# A nanobody at the helical face of a sigma-70 region 2 domain

Acidic side chains are costly to bury, because whatever covers them must make up for the water they lose, whereas aromatic and aliphatic side chains favor a close nonpolar partner. Both kinds lie side by side at this largely helical site on the RNA polymerase sigma-70 region 2 domain-containing protein of Caproicibacter fermentans, and a nanobody has to accommodate them together.

The target sequence, which may be one domain of the protein: MLIFFLSMLETDEDKNKFTLLYEKYRKLLFYVANQILKDDYLSEDAVHQTFLKIIDNLEKISEVDCHKTKSYLHHILLSSATNIYYNL

The starting nanobody: QVQLVESGGGSVQAGGSLRLSCAASGNTSSMYALGWFRQAPGKEREGVAALLRGGGSPYYADSVKGRFTVSLDNAKNTVYLQMNSLKPEDTALYYCAAGRSLLAFFLNGPEKIDYWGQGTQVTVSA

Folding the sequences together gives this model.
């Protein structure tokens, strides 16, 4: 999963930043998605969509390990999971 | 544009096996979910199996769980469907499909699929 996302990034700086975001937040984002969707496949889909949006907005994240970043990723995850939920 | 080309269809007796292949070419950068639909005569197109290019657990329709295996060779941009223990009810036109989300495969939502193959016929005789 991580290698796929890294292939979409150009610079080593962006790849390193994304790797840290992925490793720190992937499991938390999955847990949150699963509380909403209650389905492992749909939860994987929501997390996947969240990281795609993170790639598109990577410049907006200055620090990986901070409260503002955690809140931002949480909001992106909720948007992705809610969108999947309404299409059930 | 993405072009999907299936192969491996054919005729087999019940209990037999077939392996379908789907080679993807063109600008595949937006293909995040890859998989298979099928359409039997007189029925609607239904999702069979799918996976995310980035990994994760493959999705299977209940009717094929334990008999079919979907897999991906990222280096070749090729998705496979190994079909074992085939039954007459598996007879259908099988389509390779690519889209942005696994949801399209779960809900049999062909309008959410970005790219379709031409289809390959699978016929299972009793």
């Amino acid at each position: 999963m991580l290698i796929f996302f890294l292939s979409m990034l150009e610079t080593d700086e962006d790849k390193n930043k994304f790797t840290l975001l992925y490793e720190k937040y992937r499991k938390l984002l999955f847990y949150v998605a699963n509380q909403i969707l209650k389905d492992d496949y749909l939860s994987e889909d929501a997390v996947h969509q969240t990281f795609l949006k993170i790639i598109d907005n990577l410049e907006k994240i200055s620090e990986v390990d901070c409260h503002k970043t955690k809140s931002y990723l949480h909001h992106i995850l909720l948007s992705s999971a809610t969108n999947i939920y309404y299409n059930l | 544009q993405v072009q999907l080309v299936e192969s491996g269809g054919g005729s087999v007796q019940a209990g037999g096996s077939l392996r379908l292949s789907c080679a993807a070419s063109g600008n595949t950068s937006s293909m995040y979910a890859l998989g298979w639909f099928r359409q039997a005569p007189g029925k609607e197109r239904e999702g069979v199996a799918a996976l995310l290019r980035g990994g994760g657990s493959p999705y299977y329709a209940d009717s094929v769980k334990g008999r079919f295996t979907v897999s991906l060779d990222n280096a070749k941009n090729t998705v496979y469907l190994q079909m074992n223990s085939l039954k007459p009810e598996d007879t259908a036109l099988y389509y390779c499909a690519a889209g942005r989300s696994l949801l399209a495969f779960f809900l049999n939502g062909p309008e959410k699929i970005d790219y379709w193959g031409q289809g390959t016929q699978v016929t299972v005789s009793a």

All structures and binding outcomes here come from computation, and none has been measured. Numbering runs sequentially along each chain and follows no antibody scheme.

In the starting model, the binder's CDR1 sets Tyr32 against a patch around target Phe4 and His48. CDR2 runs past target Met1, Tyr41 and Glu44, while CDR3 crosses target Asp45 and reaches Asn87 and Leu88. Each step makes one replacement in the baseline, the best design so far, and is compared with it.

## CDR3 at Asp45 and the neighboring CDR2 loop

Leu103→Trp is predicted to destabilize the complex severely. The binder's leucine rests against target Asn87, with its backbone hydrogen-bonded to Asp45. The tryptophan variant cannot be placed reliably on the target, so its contacts are unknown, but a rigid indole may be too bulky for this space.

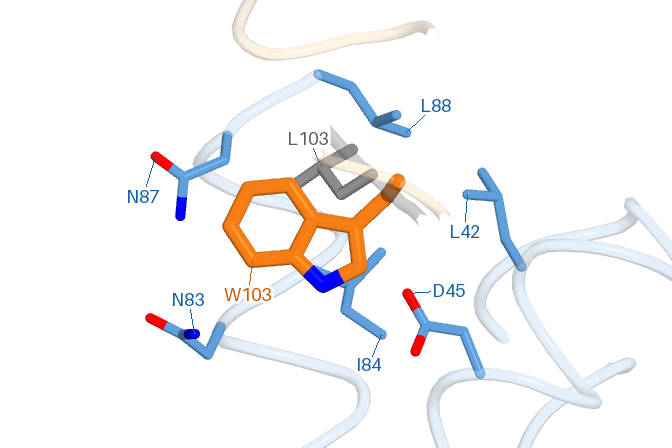
Leu103→Trp overlaid on the earlier pose near target Asp45 and Asn87, with the old side chain gray, the new one orange and target residues blue. In every panel, a dashed line is a polar contact in that particular model; the text goes by what most predictions agree on, which may be fewer bonds.

Pro58→Phe ranks far lower than the baseline and leaves the binding mode uncertain. The proline only grazes target Tyr41, so lost contact explains little. Its ring restricts the backbone, and it may matter chiefly for the shape of CDR2.

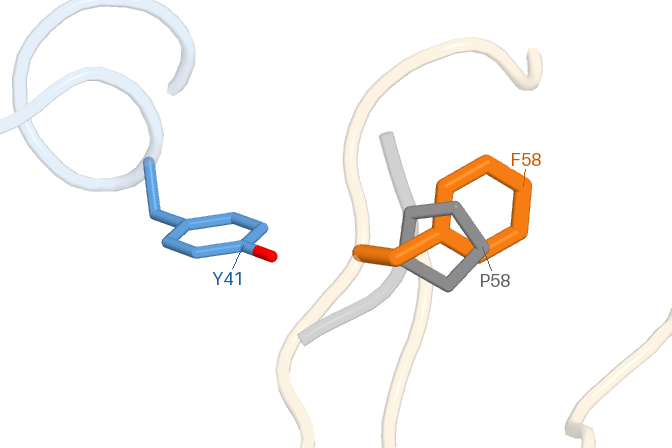
Pro58→Phe overlaid on the earlier pose beside target Tyr41.

With Gly56→Leu, predicted binding is much weaker. The glycine makes only glancing contact with target Glu44, and the variant finds no dependable orientation. Glycine permits backbone angles that strain other residues, which this turn may require.

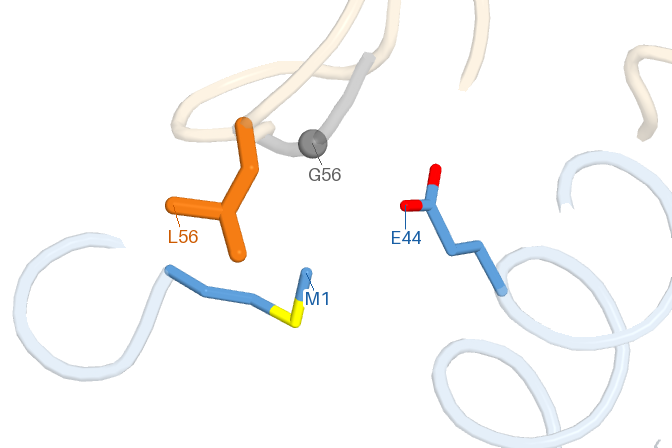
Gly56→Leu overlaid on the earlier pose near target Met1 and Glu44.

Leu52→His is predicted to bind far worse. The binder's leucine lies against target Glu44 and His48, offering a compact nonpolar surface. A flat, polar imidazole probably fits there less well, although no trustworthy model of the variant complex shows how.

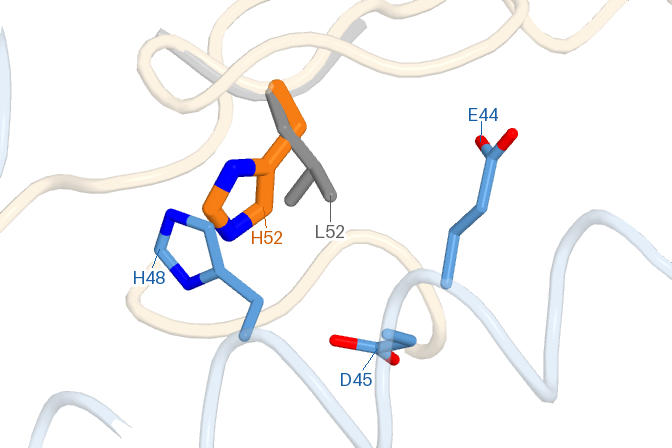
Leu52→His overlaid on the earlier pose near target Glu44, Asp45 and His48.

Leu103→Asn is predicted to stabilize the complex greatly. Residue 103 keeps its backbone hydrogen bond to target Asp45, trades contact with Asn87 for Leu42, and now bonds to Asp45 through its side chain too. Binder Leu102 shifts its packing from Asp45 to Tyr41. An amide can donate a hydrogen bond to the carboxylate where leucine cannot, a plausible source of the gain. Asn103 enters the baseline.

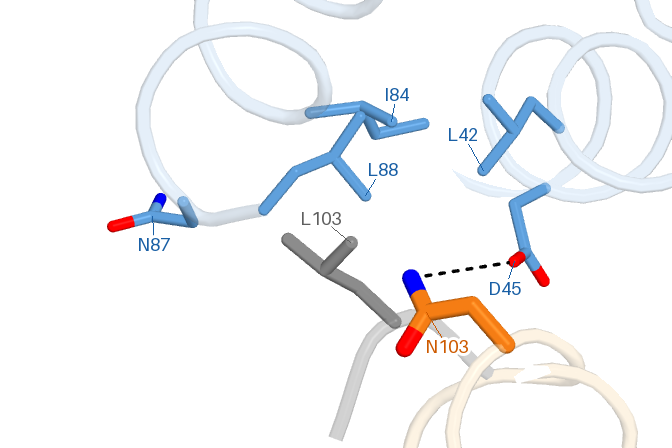
Leu103→Asn with target Leu42, Asp45, Ile84, Asn87 and Leu88.

## CDR2 and CDR1, from Met1 to His48

Gly54→Ile is predicted to weaken binding sharply. In the baseline, this glycine's main chain hydrogen-bonds to the backbone of target Met1 and also to His48. The variant has no well-defined pose, and a branched side chain may prevent so close an approach.

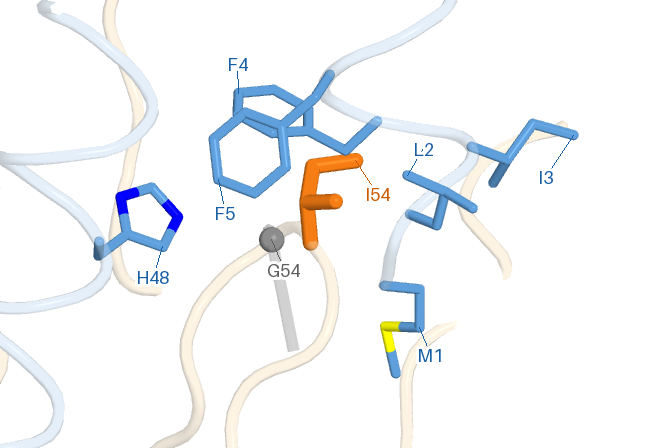
Gly54→Ile overlaid on the earlier pose near target Met1, Phe4, Phe5 and His48.

Gly56→Ala ranks much lower, again without a reliable placement. The glycine merely brushes target Arg26 and Glu44. Since a methyl group fares badly just as leucine does, the likely need is for glycine's backbone freedom or its lack of any side chain.

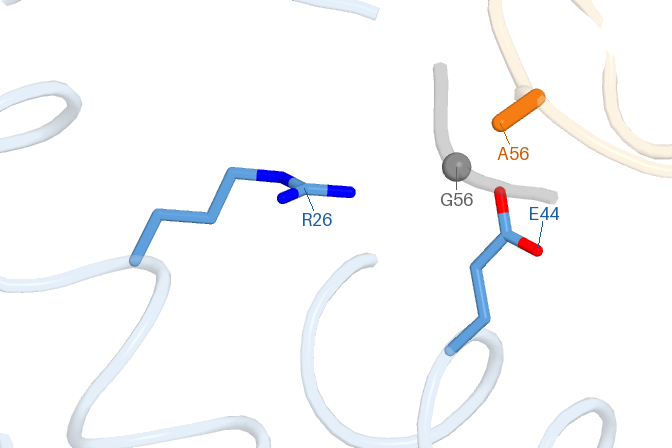
Gly56→Ala near target Arg26 and Glu44.

Predicted binding is far weaker after Tyr59→Phe. The tyrosine leans on target Tyr41, whereas the phenylalanine holds no consistent contact. The backbone hydrogen bond between binder Arg53 and target Met1 also disappears, as does the bond from the Asn103 side chain to Asp45. The missing hydroxyl has no identified bonding partner on the target, so the contacts do not explain why its removal reaches so far.

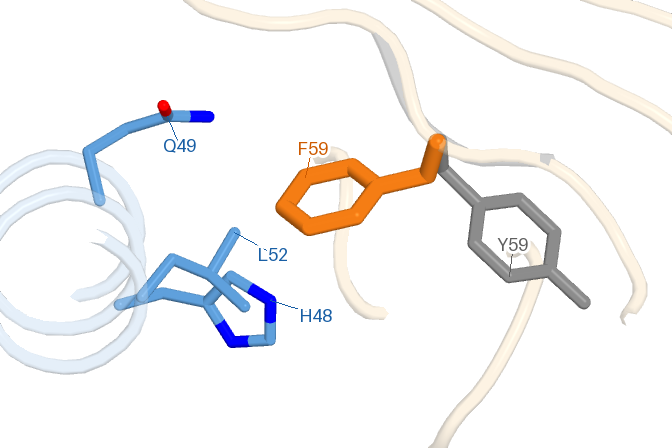
Tyr59→Phe, with the earlier binder overlaid on the new pose, and target His48, Gln49 and Leu52.

Tyr32→Ala is predicted to destabilize the complex markedly. The tyrosine spans target Phe4, His48 and Leu52, a patch well suited to a broad aromatic ring. Alanine presumably leaves that surface uncovered, and the variant's position on the target becomes uncertain.

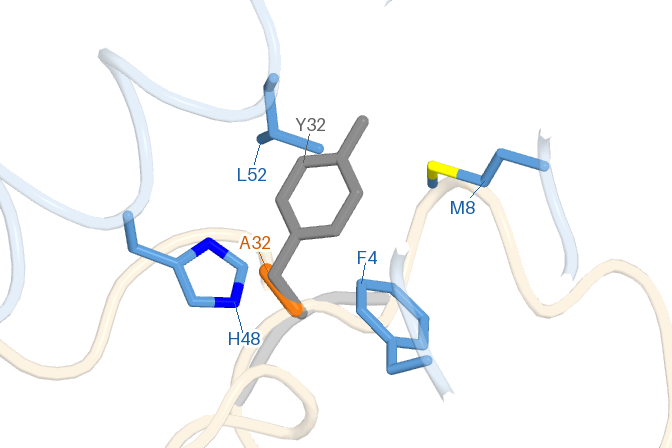
Tyr32→Ala overlaid on the earlier pose near target Phe4, Met8, His48 and Leu52.

Gly55→Tyr ranks far below the baseline and yields no convincing arrangement of the complex. The glycine only skims target Met1, so there is little direct contact to lose. A large ring may crowd the interface or distort this glycine-rich turn.

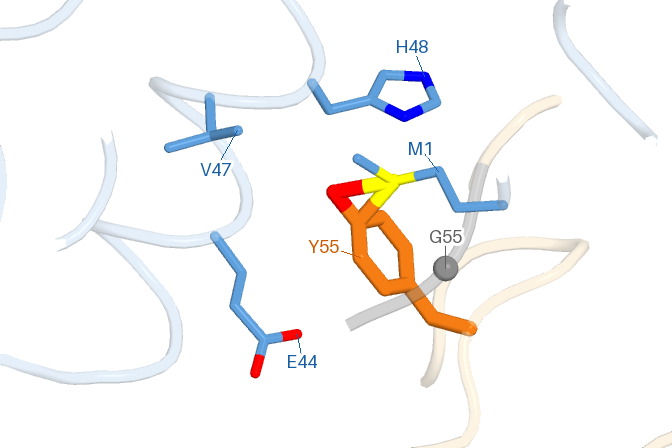
Gly55→Tyr near target Met1, Glu44, Val47 and His48.

## Between Asp45 and the ends of the target chain

Asn103→Lys is predicted to strengthen binding. Residue 103 gives up its side-chain hydrogen bond to target Asp45 but keeps the backbone bond and the contact with Leu42. The longer chain also lies along Leu88 and hydrogen-bonds to the backbone of Ile84 and Tyr85. Elsewhere, binder Leu102 regains contact with Asp45, Phe106 meets Asp39, and Asn108 bonds to the backbone of Leu88.

Pairing with Asp45 might seem the obvious role for a lysine, but the model shows it reaching the end of a target helix, where backbone carbonyls are available to an ammonium group. That bonding, together with nonpolar contact along the stem, probably underlies the gain. Lys103 is carried forward.

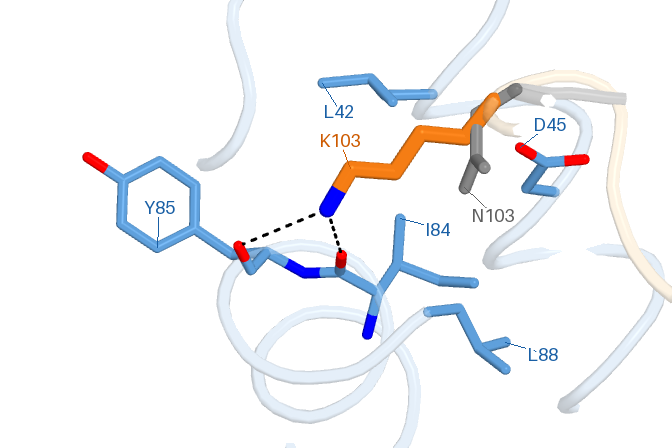
Asn103→Lys with target Leu42, Asp45, Ile84, Tyr85 and Leu88.

Leu102→Thr is predicted to bind much worse. The leucine sits against target Tyr41 and Asp45 while its backbone bonds to Asp45. No reliable pose emerges for threonine, which is shorter and more polar and probably cannot cover the tyrosine ring as well.

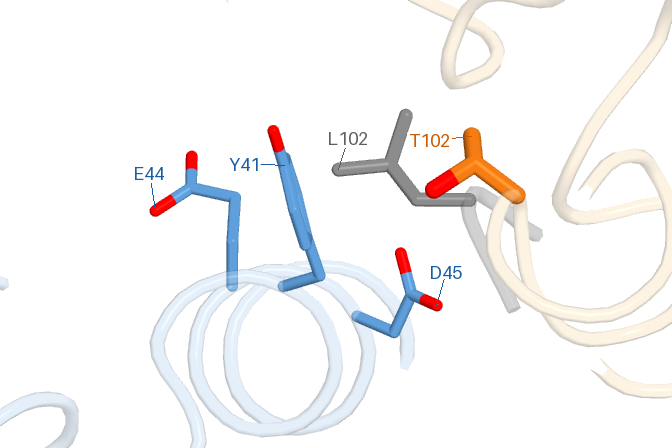
Leu102→Thr near target Tyr41, Glu44 and Asp45.

Lys103→Thr is predicted to weaken binding greatly, and its binding mode is unresolved. Threonine is too short to follow lysine to target Ile84 and Tyr85. Asparagine is short too, yet improves on leucine, so the β-branched threonine may also be unable to bond to Asp45 as the amide does.

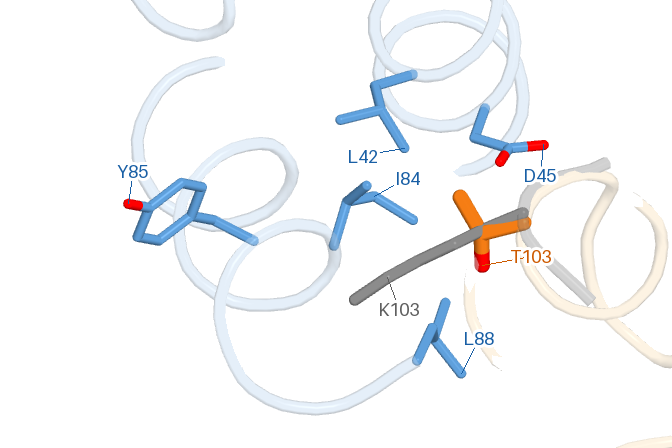
Lys103→Thr overlaid on the earlier pose near target Leu42, Asp45, Ile84, Tyr85 and Leu88.

Gly54→Thr ranks far lower and, like isoleucine here, cannot be placed with confidence. Polar and nonpolar replacements thus fare alike, suggesting that the backbone bonds to target Met1 and His48 leave no room for a branched side chain.

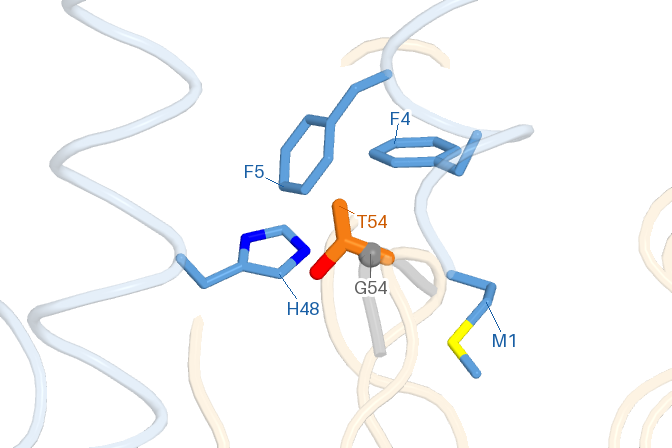
Gly54→Thr overlaid on the earlier pose near target Met1, Phe4, Phe5 and His48.

## Around Tyr41 and Leu42

With Phe106→Val, predicted binding is much weaker. The phenyl ring covers target Asp39, Tyr41 and Leu42, while valine reaches only Tyr41. Binder Lys103 switches from the backbone of Ile84 and Tyr85 to that of Asn87, and Asn108 loses its bond to Leu88. The ring therefore seems to help position CDR3 as well as cover the target.

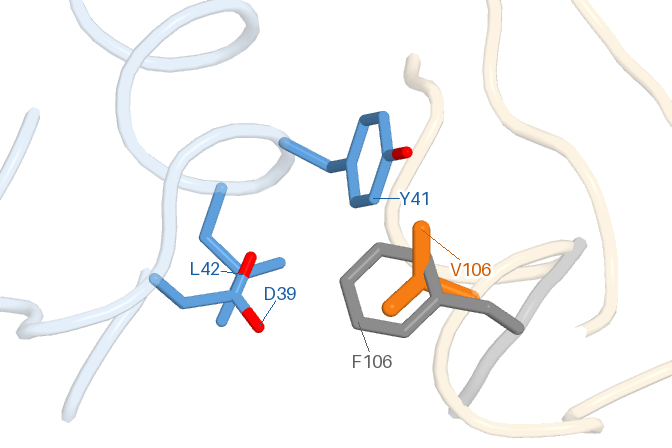
Phe106→Val with target Asp39, Tyr41 and Leu42.

Pro58→Ile is predicted to destabilize the complex substantially. Both residues make only marginal contact with target Tyr41, and the changes appear elsewhere. Binder Ser57 gains packing and a side-chain hydrogen bond with Glu44, but Leu102 loses its packing against Asp45, and Lys103 again leaves Ile84 and Tyr85 for Asn87. Taken with the phenylalanine result, this suggests that proline holds CDR2 in a shape that lets CDR3 seat properly.

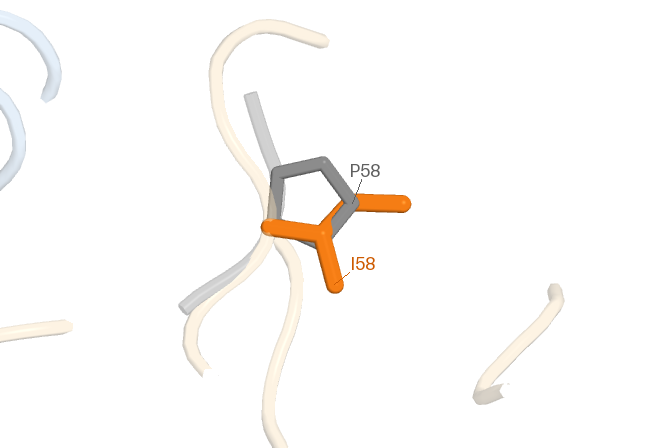
Pro58→Ile, with no target residue near enough to be drawn.

Phe106→Tyr leaves predicted binding essentially unchanged. The ring still rests on target Tyr41 and Leu42, and a hydrogen bond to Asp39 replaces the packing there. That bond may only repay the cost of taking both groups out of water. The baseline keeps phenylalanine.

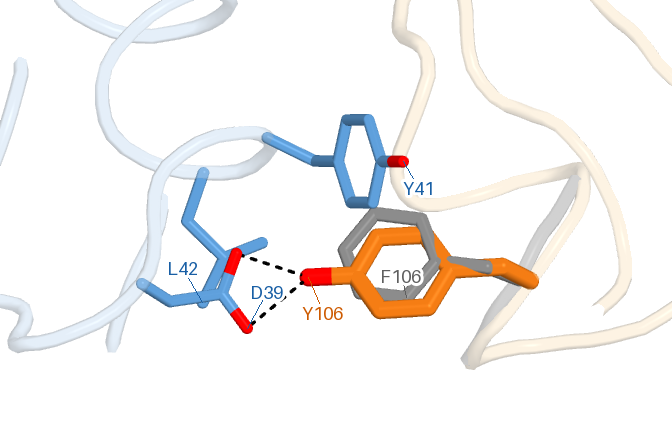
Phe106→Tyr with target Asp39, Tyr41 and Leu42.

## Beside Glu44 and Asp45

Leu52→Trp ranks much lower, with no dependable model of the complex. Both tryptophan and histidine are poor substitutes for the binder's leucine, so the space against target Glu44 and His48 appears to suit a compact aliphatic group better than a rigid ring.

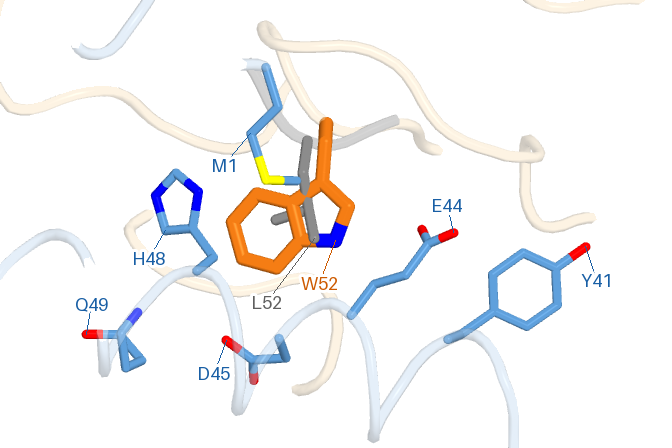
Leu52→Trp near target Tyr41, Glu44, Asp45 and His48.

Lys103→Tyr is predicted to bind far worse, and its placement is uncertain. Tyrosine has length and a hydrogen-bond donor, but its stiff ring probably cannot follow lysine's path past target Leu42 and Leu88 to the helix end. This agrees with the result for tryptophan.

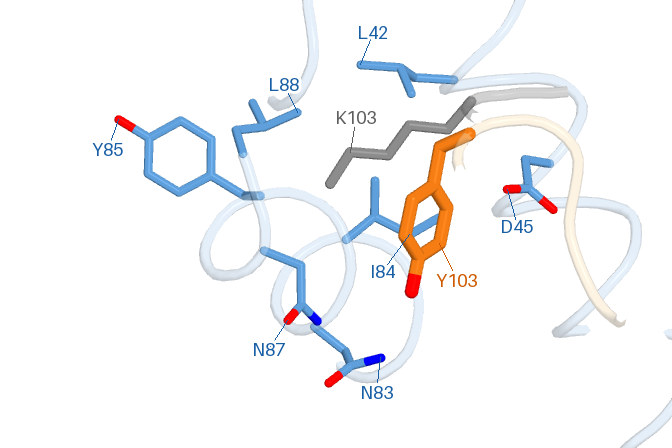
Lys103→Tyr overlaid on the earlier pose near target Leu42, Asp45, Ile84, Tyr85 and Leu88.

## The resulting interface

The best design differs from the start only by Leu103→Lys, reached by way of asparagine. It ranks far higher than the starting nanobody, although its predicted interface is only moderately confident.

Its sequence: QVQLVESGGGSVQAGGSLRLSCAASGNTSSMYALGWFRQAPGKEREGVAALLRGGGSPYYADSVKGRFTVSLDNAKNTVYLQMNSLKPEDTALYYCAAGRSLKAFFLNGPEKIDYWGQGTQVTVSA

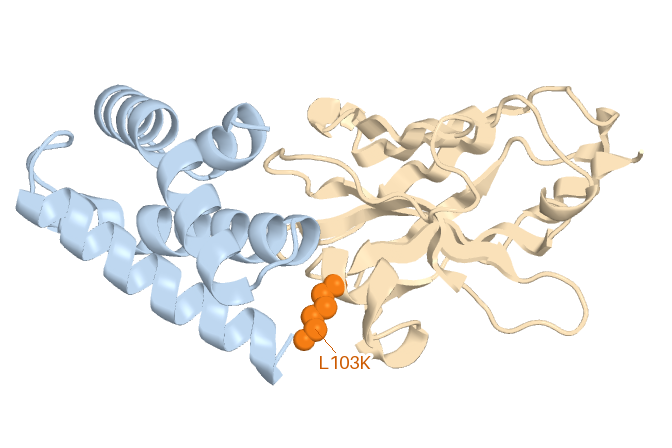
The whole final complex, with the target pale blue, the binder pale orange and the side chain that differs from the start as orange spheres.

## What the target wants from a binder

The predictions favor a CDR3 that bonds to target Asp45 through the backbone of residues 102 and 103. At 103 they favor a slender side chain ending in a hydrogen-bond donor: asparagine can engage Asp45, and lysine ranks higher still, reaching the backbone of Ile84 and Tyr85. Those contacts lie near the end of the modelled chain and could differ in a longer protein.

Around this polar center, they favor leucine at binder 102 against target Tyr41, and phenylalanine or tyrosine at 106 over Tyr41 and Leu42. Binder Tyr32 covers the patch of Phe4, His48 and Leu52, while the binder's own Leu52 fits against Glu44 and His48. Binder Tyr59 is preferred to phenylalanine beside Tyr41, for reasons that remain unclear.

The changes to avoid, by these predictions, are aromatic rings at 52 or 103, threonine at 103, and smaller side chains at 32, 102 or 106. The CDR2 turn is best left with Gly54, Gly55, Gly56 and Pro58. Of these, only Gly54 hydrogen-bonds to the target, yet every replacement tried at any of them is predicted to weaken binding greatly.